# Reading a helical minibinder on CheD, one mutation at a time

The target is the chemoreceptor glutamine deamidase CheD from *Rheinheimera*.

Target sequence: MMSSAPSDRDFANTAWSRPGKLYLQPGELYVGAGYPLIQTLLGSCVAVCASHSVSGHLAICHLVLPGGQGKVAADYRFANHSLPVLYRAVTQLAPAQHWQWRLFGGASISGERDYFAVGQQNLAAVAAFASKHQIRFCHSDTGGQQGRIIQLRQDGSFSLQYCGPSI

Starting binder: MEELKKLLQQIKDVQIQEFMMMFIAFKLKGKDLDEEIIEFMDENLEKTLEKQEGTEDYKIIQKILKILEKMSQ

A model of the two together, with the target as the first chain:
């Protein structure tokens, strides 16, 4: 028996949702079954996604930076804040191994001007978290120099479209 | 194209700069654009403009948009 999912509003700002769609913005986190379609746009940001198709639940966070100060509660822009919350919400519903995990983003949009390689730092933070919790990504599309538009659906399928010229 | 590049380099907020680079690339694709993706990208632009109202980056974004309008005519 699936336990009750947390309220959609407990995890994400849904201010610009549409009927049947959620446009997940940077620094937002969502876990729920309330939207048949979730869309997000990724440059150097990283999306960590999990789908539990049996229940129609989707989990996603949109990471902007790898770490932040520990005093900023519920600031899901930062990987060190959002990843533990996402993992806890996912595992409250079903064991982590029952979800299909996917990873997208982390591009170097500015090229050599990205002196601190924010995309790579975000990916490294996710890799460390995934290693700690033994999360295996069944699909990964990361890095490069193109942005990504991701569409996630309740049946566990996804679509990906690149934004920008190929190198 | 050089004018767009110069304007992009003037954007201070890194996330805004990244978005505008992706938006320009999206708009310059031409035919066969997915209507749902067009709607999504237009909504992202609207939210970006709302957040940047009154900033220097807002002024730069407006210049970029004017150039894109002229290129579409």
């Amino acid at each position: 028996m699936m336990s009750s999912a947390p309220s959609d509003r407990d995890f994400a700002n849904t201010a610009w949702s549409r009927p049947g769609k959620l446009y997940l913005q940077p620094g937002e986190l969502y876990v729920g079954a309330g939207y048949p379609l979730i869309q997000t746009l990724l440059g150097s940001c990283v999306a960590v996604c999990a789908s539990h198709s049996v229940s129609g639940h989707l989990a996603i966070c949109h990471l902007v930076l790898p770490g932040g100060q520990g005093k900023v509660a519920a600031d899901y822009r930062f990987a060190n804040h959002s990843l533990p919350v996402l993992y806890r919400a996912v595992t409250q519903l079903a064991p982590a191994q029952h979800w299909q995990w996917r990873l997208f983003g982390g591009a170097s949009i500015s090229g050599e001007r990205d002196y601190f390689a924010v995309g790579q730092q975000n990916l490294a933070a996710v890799a460390a978290f995934a290693s700690k919790h033994q999360i295996r990504f069944c699909h990964s599309d990361t890095g490069g120099q193109q942005g990504r538009i991701i569409q996630l659906r309740q049946d566990g399928s996804f679509s990906l479209q690149y934004c920008g010229p190929s190198i | 194209m050089e004018e767009l590049k110069k304007l992009l380099q003037q954007i201070k907020d890194v996330q805004i700069q990244e978005f505008m680079m992706m938006f320009i690339a999206f708009k310059l694709k031409g035919k066969d654009l997915d209507e749902e993706i067009i709607e999504f990208m237009d909504e992202n632009l609207e939210k970006t403009l709302e957040k940047q109202e009154g900033t220097e980056d807002y002024k730069i974004i407006q210049k970029i948009l004017k150039i894109l309008e002229k290129m579409s005519q």

The structures are all computed, and the effect of each mutation is inferred by comparing a prediction model's scores for the interface; nothing here is measured.

## Helix 2 over Leu41 and Ile109

The starting design is the first parent. On its second helix, Phe19 packs on the target's Leu41 and Met21 packs on the target's Ile109. What happens if both side chains change at once, F19H + M21A? The double mutant is predicted to bind much worse, so the parent stays. The model settles on no reliable pose, so there are no new contacts to read. Histidine is more polar than phenylalanine and alanine is much smaller than methionine, so lost nonpolar contact is a likely cause, though the two changes can't be separated.

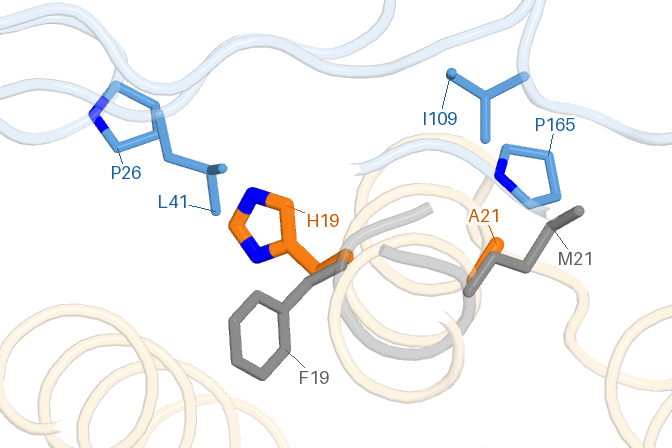
F19H + M21A, with the old side chains in gray, the new ones in orange and the target's Leu41, Ile109, Pro26 and Pro165 in blue. Dashes in these pictures mark polar contacts in a single prediction; the text follows the consensus of the predictions, so the two can differ.

Next to them, the binder's Met22 reaches five target residues: Leu41, Leu42, Gly43, Gly147 and Cys163. Would a shorter nonpolar side chain serve as well? The trial is M22V, and it brings a large predicted loss. The parent is kept, and again no dependable pose emerges. Valine is still nonpolar, so the likely problem is size: it is too short to fill the space that methionine fills.

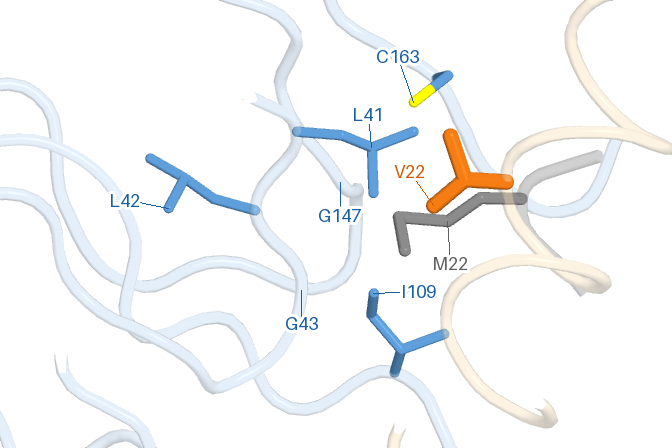
M22V beside the target's Leu41, Leu42, Gly43, Ile109, Gly147 and Cys163.

## The rim, from Trp16 to Tyr162

On helix 3, the binder's Asn44 packs on the target's Trp16. Could an aromatic ring do more here? With N44H, the design is far less likely to bind, by the model, and the parent is unchanged. His44 now packs on the target's Pro26 instead of Trp16. Elsewhere, the binder's Glu39 trades its salt bridge with the target's Lys21 for one with Arg18, and the binder's Lys29 loses its hydrogen bond to the backbone of Tyr162. The bulkier ring perhaps fits poorly and disturbs its neighbors.

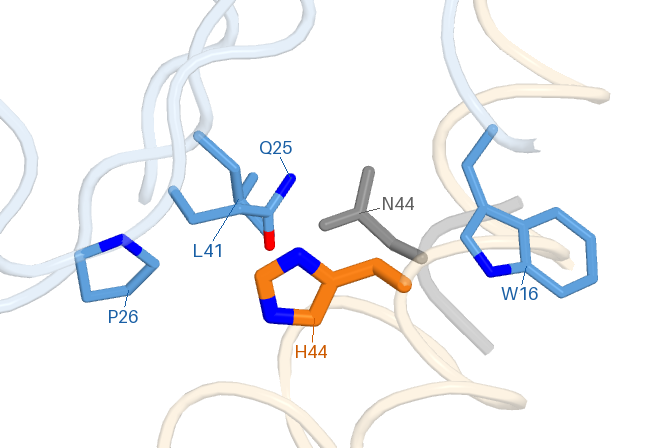
N44H near the target's Trp16, Gln25, Pro26 and Leu41.

That bond from Lys29 is present in the parent. Does it matter? K29L + K51R tests it, along with a lysine on helix 3 that only grazes the target's Gln25. The pair is expected to reduce affinity strongly, and the parent remains. The pose is too uncertain to show what replaces the old contacts. Leucine's side chain cannot form a hydrogen bond, which may be part of the cost, while K51R keeps the positive charge.

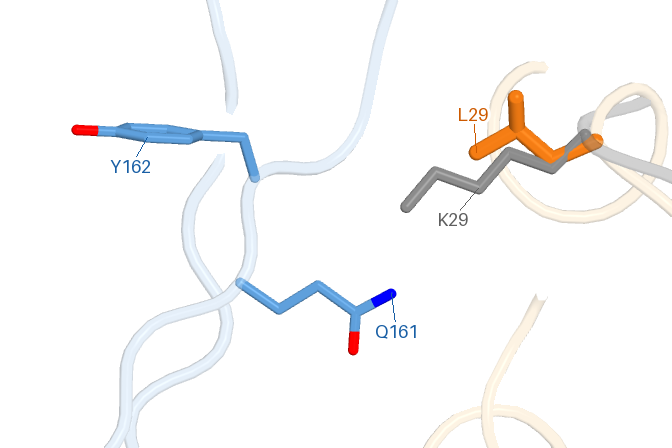
K29L laid onto the earlier design's pose, with the target's Gln161 and Tyr162.

What of a residue that hardly meets the target at all? The binder's Gln15, on helix 2, makes only slight contact with the target's Val64. Q15M swaps a polar side chain for a nonpolar one of similar length. By the score it is far inferior, so the parent holds its place. No trustworthy pose comes with it, and the small contact that was there does not explain so large a drop.

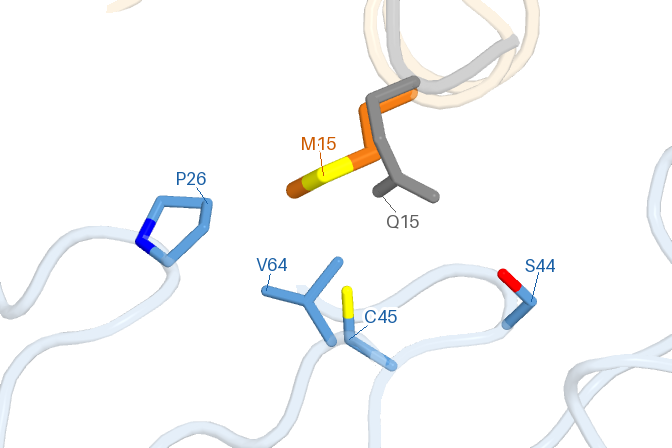
Q15M laid onto the earlier design's pose, with the target's Pro26, Ser44, Cys45 and Val64.

## Helix 3 across Tyr23 and Ile149

The binder's Phe40 lies against the target's Tyr23, Gln39, Thr40, Leu41 and Ile149, and its neighbor Met41 packs on Leu41 and Ile149. Can bulk be moved from one to the other? F40V + M41W does just that, and the model predicts much weaker binding. The parent stands. The new pose cannot be relied on, but a small side chain at 40 and a large, rigid one at 41 probably spoil the fit. Which of them does more harm is unknown.

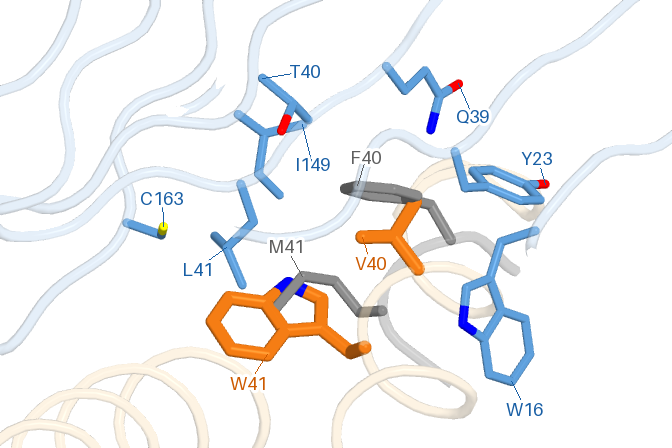
F40V + M41W with the target's Trp16, Tyr23, Gln39, Thr40, Leu41, Ile149 and Cys163.

Back to Asn44 and its contact with the target's Trp16. What if the side chain keeps its amide and simply grows longer? N44Q is expected to enhance affinity, and it becomes the new parent. Gln44 forms a hydrogen bond to the target's Gln25. Its packing on Trp16 is gone, as is that of the binder's Glu43, so contact with Trp16 is not what sets this position's value. The extra reach to a polar partner is the likelier benefit.

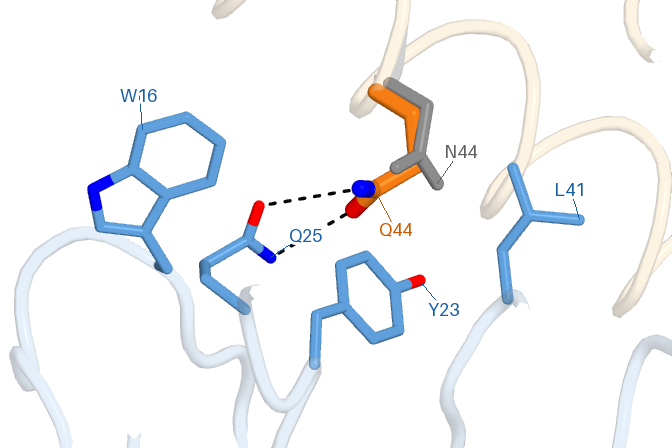
N44Q near the target's Trp16, Tyr23, Gln25 and Leu41.

In this parent, the binder's Glu36 forms a salt bridge with the target's Lys21 and packs on Leu37, while Lys29 holds the backbone of Tyr162. How much rests on these two? K29G + E36I removes both polar groups. The result is a large predicted loss, and N44Q remains the parent. Gly29 has no lasting contact with the target, and Ile36 touches Arg18, Lys21, Tyr23 and Gln39 only lightly. Losing a charge pair and a hydrogen bond together may explain the drop, but the trial cannot divide the blame.

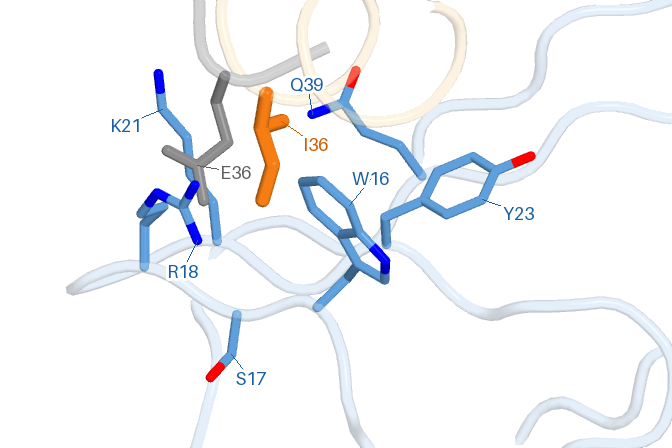
E36I, with the old binder laid onto the new pose, near the target's Trp16, Ser17, Arg18, Lys21, Tyr23 and Gln39.

## The turn between helices 2 and 3

Near the end of helix 2, the binder's Phe26 packs on the target's Ile149. Far from it, Gln9 on helix 1 just brushes Arg113. Would a charged group at 26 find partners of its own? In Q9I + F26E, it does: Glu26 packs on the target's Cys163 and hydrogen-bonds to the backbone of Gly164. Even so, the design is predicted to bind far worse, and the parent is retained. Ile9 makes no steady contact, Met22 loses its packing on Leu42 and Gly43, and Lys29 loses its bond to Tyr162. A charge placed in partly nonpolar surroundings is a plausible cost.

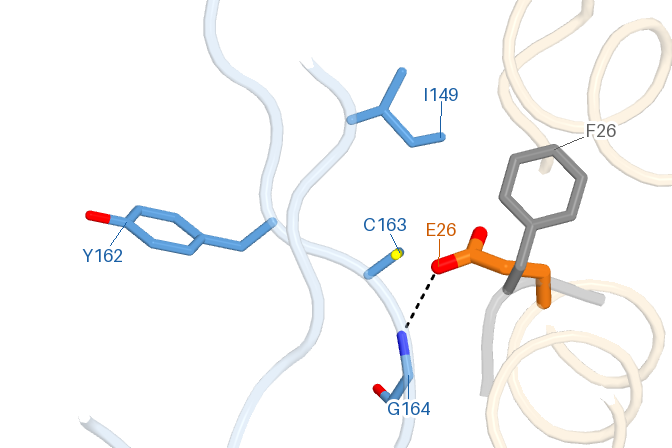
F26E near the target's Ile149, Tyr162, Cys163 and Gly164.

In the loop that follows, the binder's Leu33 makes only slight contact with the target's Gln161. What might a larger side chain with a hydroxyl group do? L33Y is superior to its parent by the score, and it is carried forward. Tyr33 packs on Gln161 and hydrogen-bonds to the backbone of Tyr162. The binder's Lys29 gives up its own bond to that backbone, and Phe26 leaves Ile149, yet the design still gains. An aromatic ring that also bonds probably makes up for both.

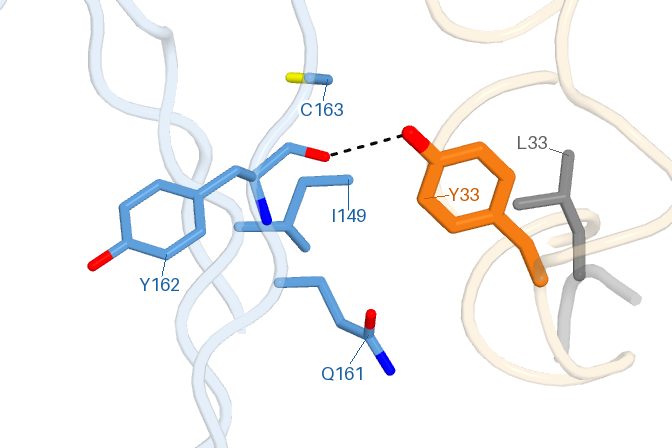
L33Y with the target's Ile149, Gln161, Tyr162 and Cys163.

## Acids and aromatics on the binding face

The binder's Glu36 now pairs with the target's Lys21, packs on Leu37 and Gln39, and hydrogen-bonds to Gln39. Is the charge essential? E36L removes it on its own, and the predicted affinity hardly moves; the parent is kept. Leu36 has only light contacts, with Lys21, Leu37, Gln39, Gln151 and Arg153, while the binder's Lys47 gains packing on Gln25. The contacts do not show why losing the salt bridge costs so little.

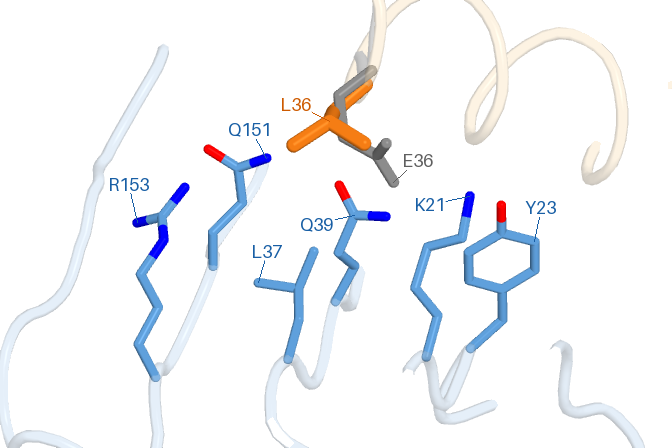
E36L with the target's Lys21, Tyr23, Leu37, Gln39, Gln151 and Arg153.

Two other acids can be asked the same question. On helix 2, Glu18 hydrogen-bonds to both the side chain and the backbone of the target's Ser44 and packs on Ile109; on helix 3, Glu39 forms a salt bridge with Lys21. With E18M + E39M, the design is much less likely to bind, by the model, so the parent is not replaced. No firm pose results. Methionine can supply neither the charge nor comparable hydrogen bonds, which fits the loss, though the share of each position stays open.

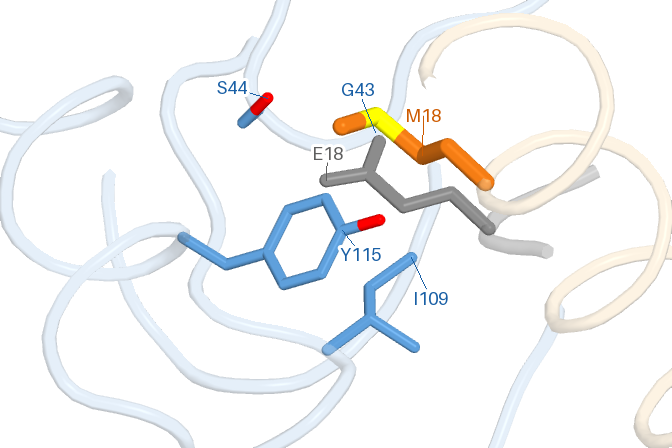
E18M near the target's Gly43, Ser44, Ile109 and Tyr115.

Phe40 still spans the target's Tyr23, Gln39, Thr40, Leu41 and Ile149. Is its ring needed, or will any sizeable nonpolar group do? F40L, tried alone, is a predicted loss, plain but not among the largest, and the parent stays. Leu40 packs only on Tyr23, and the binder's Met41 loses Ile149. The smaller, non-aromatic side chain likely covers less of the surface.

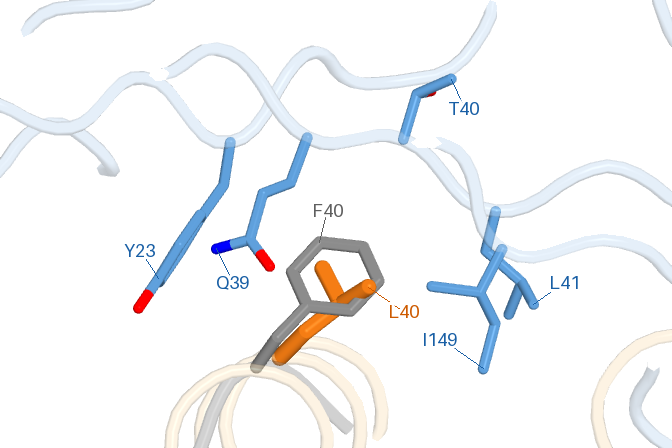
F40L with the target's Tyr23, Gln39, Thr40, Leu41 and Ile149.

How exact must the length of an acid be? The binder's Glu43 forms a salt bridge with the target's Arg18 and packs on Trp16, Arg18 and Tyr23. L28G + E43D shortens it, and also trims Leu28, which has no steady contact with the target. The pair is level with the parent by the score, so the parent is unchanged. Asp43 keeps the salt bridge and adds a hydrogen bond to Tyr23, but gives up Trp16. Keeping the charge may be what matters most.

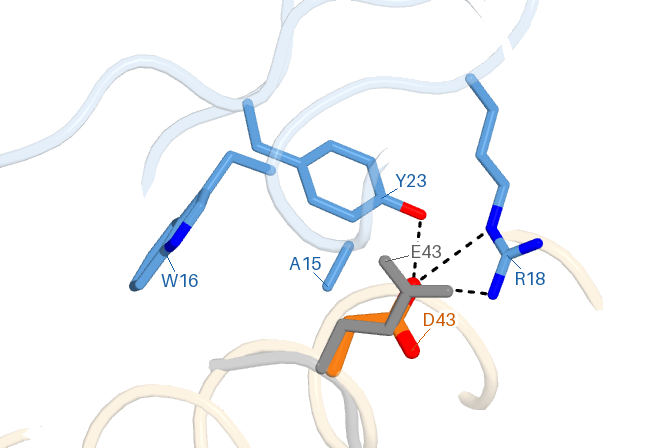
E43D with the target's Ala15, Trp16, Arg18 and Tyr23.

## Helix 2 again, at Gly164 and Leu41

The binder's Ala25 packs on the target's Gly164. Does a hydroxyl group help in so tight a place? A25S makes no real difference to predicted binding, and the parent is left as it is. Ser25 keeps the packing and adds a hydrogen bond to the backbone of Gly164. One likely reading is that the new bond only repays the cost of taking a polar group out of water.

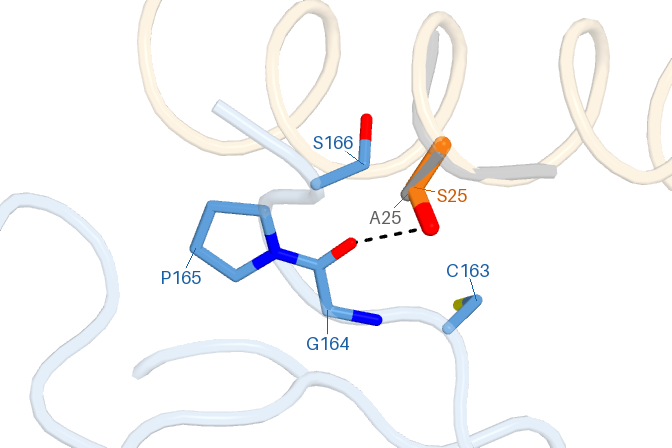
A25S near the target's Cys163, Gly164, Pro165 and Ser166.

Valine at 22 tested size; what about polarity at nearly the same length? The parent's Met22 packs on the target's Leu41, Leu42, Gly43, Ile109, Gly147 and Cys163. M22Q is expected to reduce affinity sharply, and the parent survives. Gln22 still packs on Leu41, Gly147 and Cys163 and even hydrogen-bonds to the backbone of Leu42, but its contacts with Gly43 and Ile109 are lost. A polar amide is probably a poor match for this largely nonpolar site.

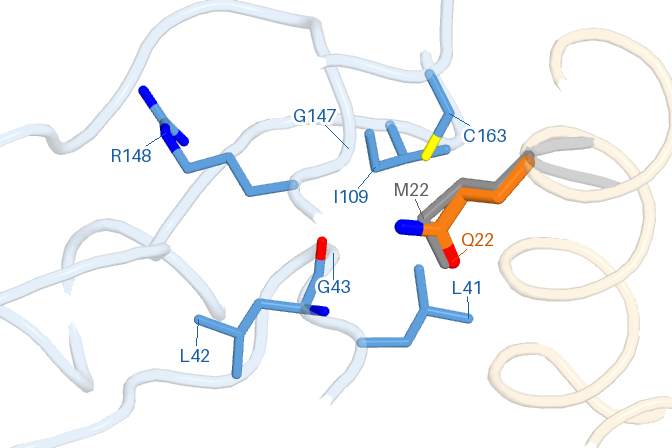
M22Q with the target's Leu41, Leu42, Gly43, Ile109, Gly147, Arg148 and Cys163.

## Residues 37 and 47 on helix 3

The binder's Ile37 packs on the target's Ile149, Gln151 and Gln161, while Lys47 packs on Trp16. Two of the neighbors of Ile37 are glutamines, so would a polar side chain suit it, and an aromatic one suit position 47? I37N + K47Y is predicted to bind better, and it replaces the parent. Asn37 hydrogen-bonds to Gln39, Gln151 and Gln161 and still packs on Ile149; Tyr47 packs on Trp16 and Gln25. Polar matching at 37 and a ring against Trp16 at 47 both make sense, but the trial does not say which one earns the gain.

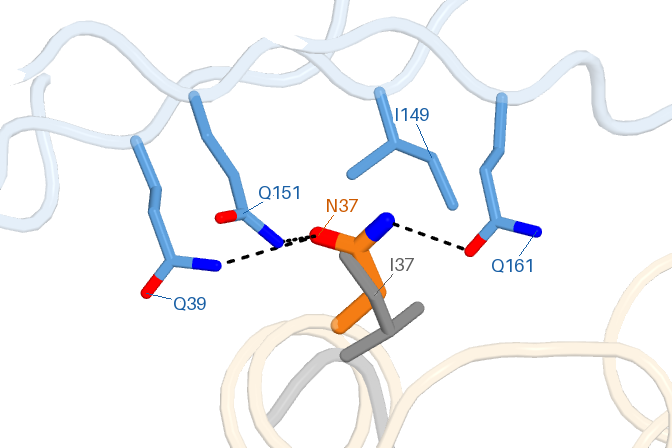
I37N with the target's Gln39, Ile149, Gln151 and Gln161.

## The best design overall

The best design carries N44Q, L33Y, I37N and K47Y, and its predicted gain over the starting design is large.

Final binder: MEELKKLLQQIKDVQIQEFMMMFIAFKLKGKDYDEENIEFMDEQLEYTLEKQEGTEDYKIIQKILKILEKMSQ

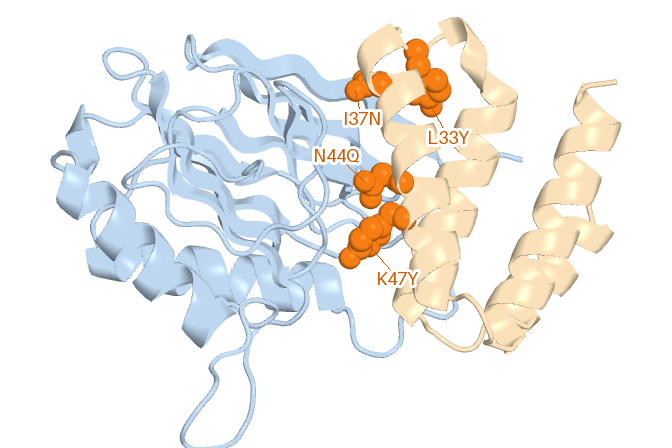
The whole final complex, target in pale blue and binder in pale orange, with the side chains that differ from the start as orange spheres.

## What this target wants from a binder

The predictions favor a nonpolar center with polar contacts around it. At binder position 22, facing the target's Leu41, Gly147 and Cys163, they favor a long, nonpolar methionine: valine and glutamine both fare much worse. At 40, against Tyr23 and Ile149, they favor phenylalanine over leucine. Phe19, Met21 and Met41 are best left alone, though they were changed only in pairs.

Around that center, the target's glutamines reward polar partners. Glutamine at 44 reaches Gln25 where histidine fails, and tyrosine at 33 combines packing on Gln161 with a bond to the backbone of Tyr162. Asparagine at 37 and tyrosine at 47 look favorable together, but neither is proven alone.

Acids suit the target's Lys21, Arg18 and Ser44, but not equally at every position. Removing Glu18 and Glu39 together is costly, position 43 appears to accept either acid, and position 36 accepts leucine. Position 25 takes alanine or serine alike.

The predictions advise against shortening or adding polarity at 22, and against trimming the ring at 40. They also give reason for caution about a charge at 26 and about changes at 29, though those were tested only alongside other mutations. Methionine at 15 is disfavored too, for reasons the contacts do not reveal. A new hydrogen bond is no guarantee of a gain: at 22, 25 and 26 one appears without any predicted improvement.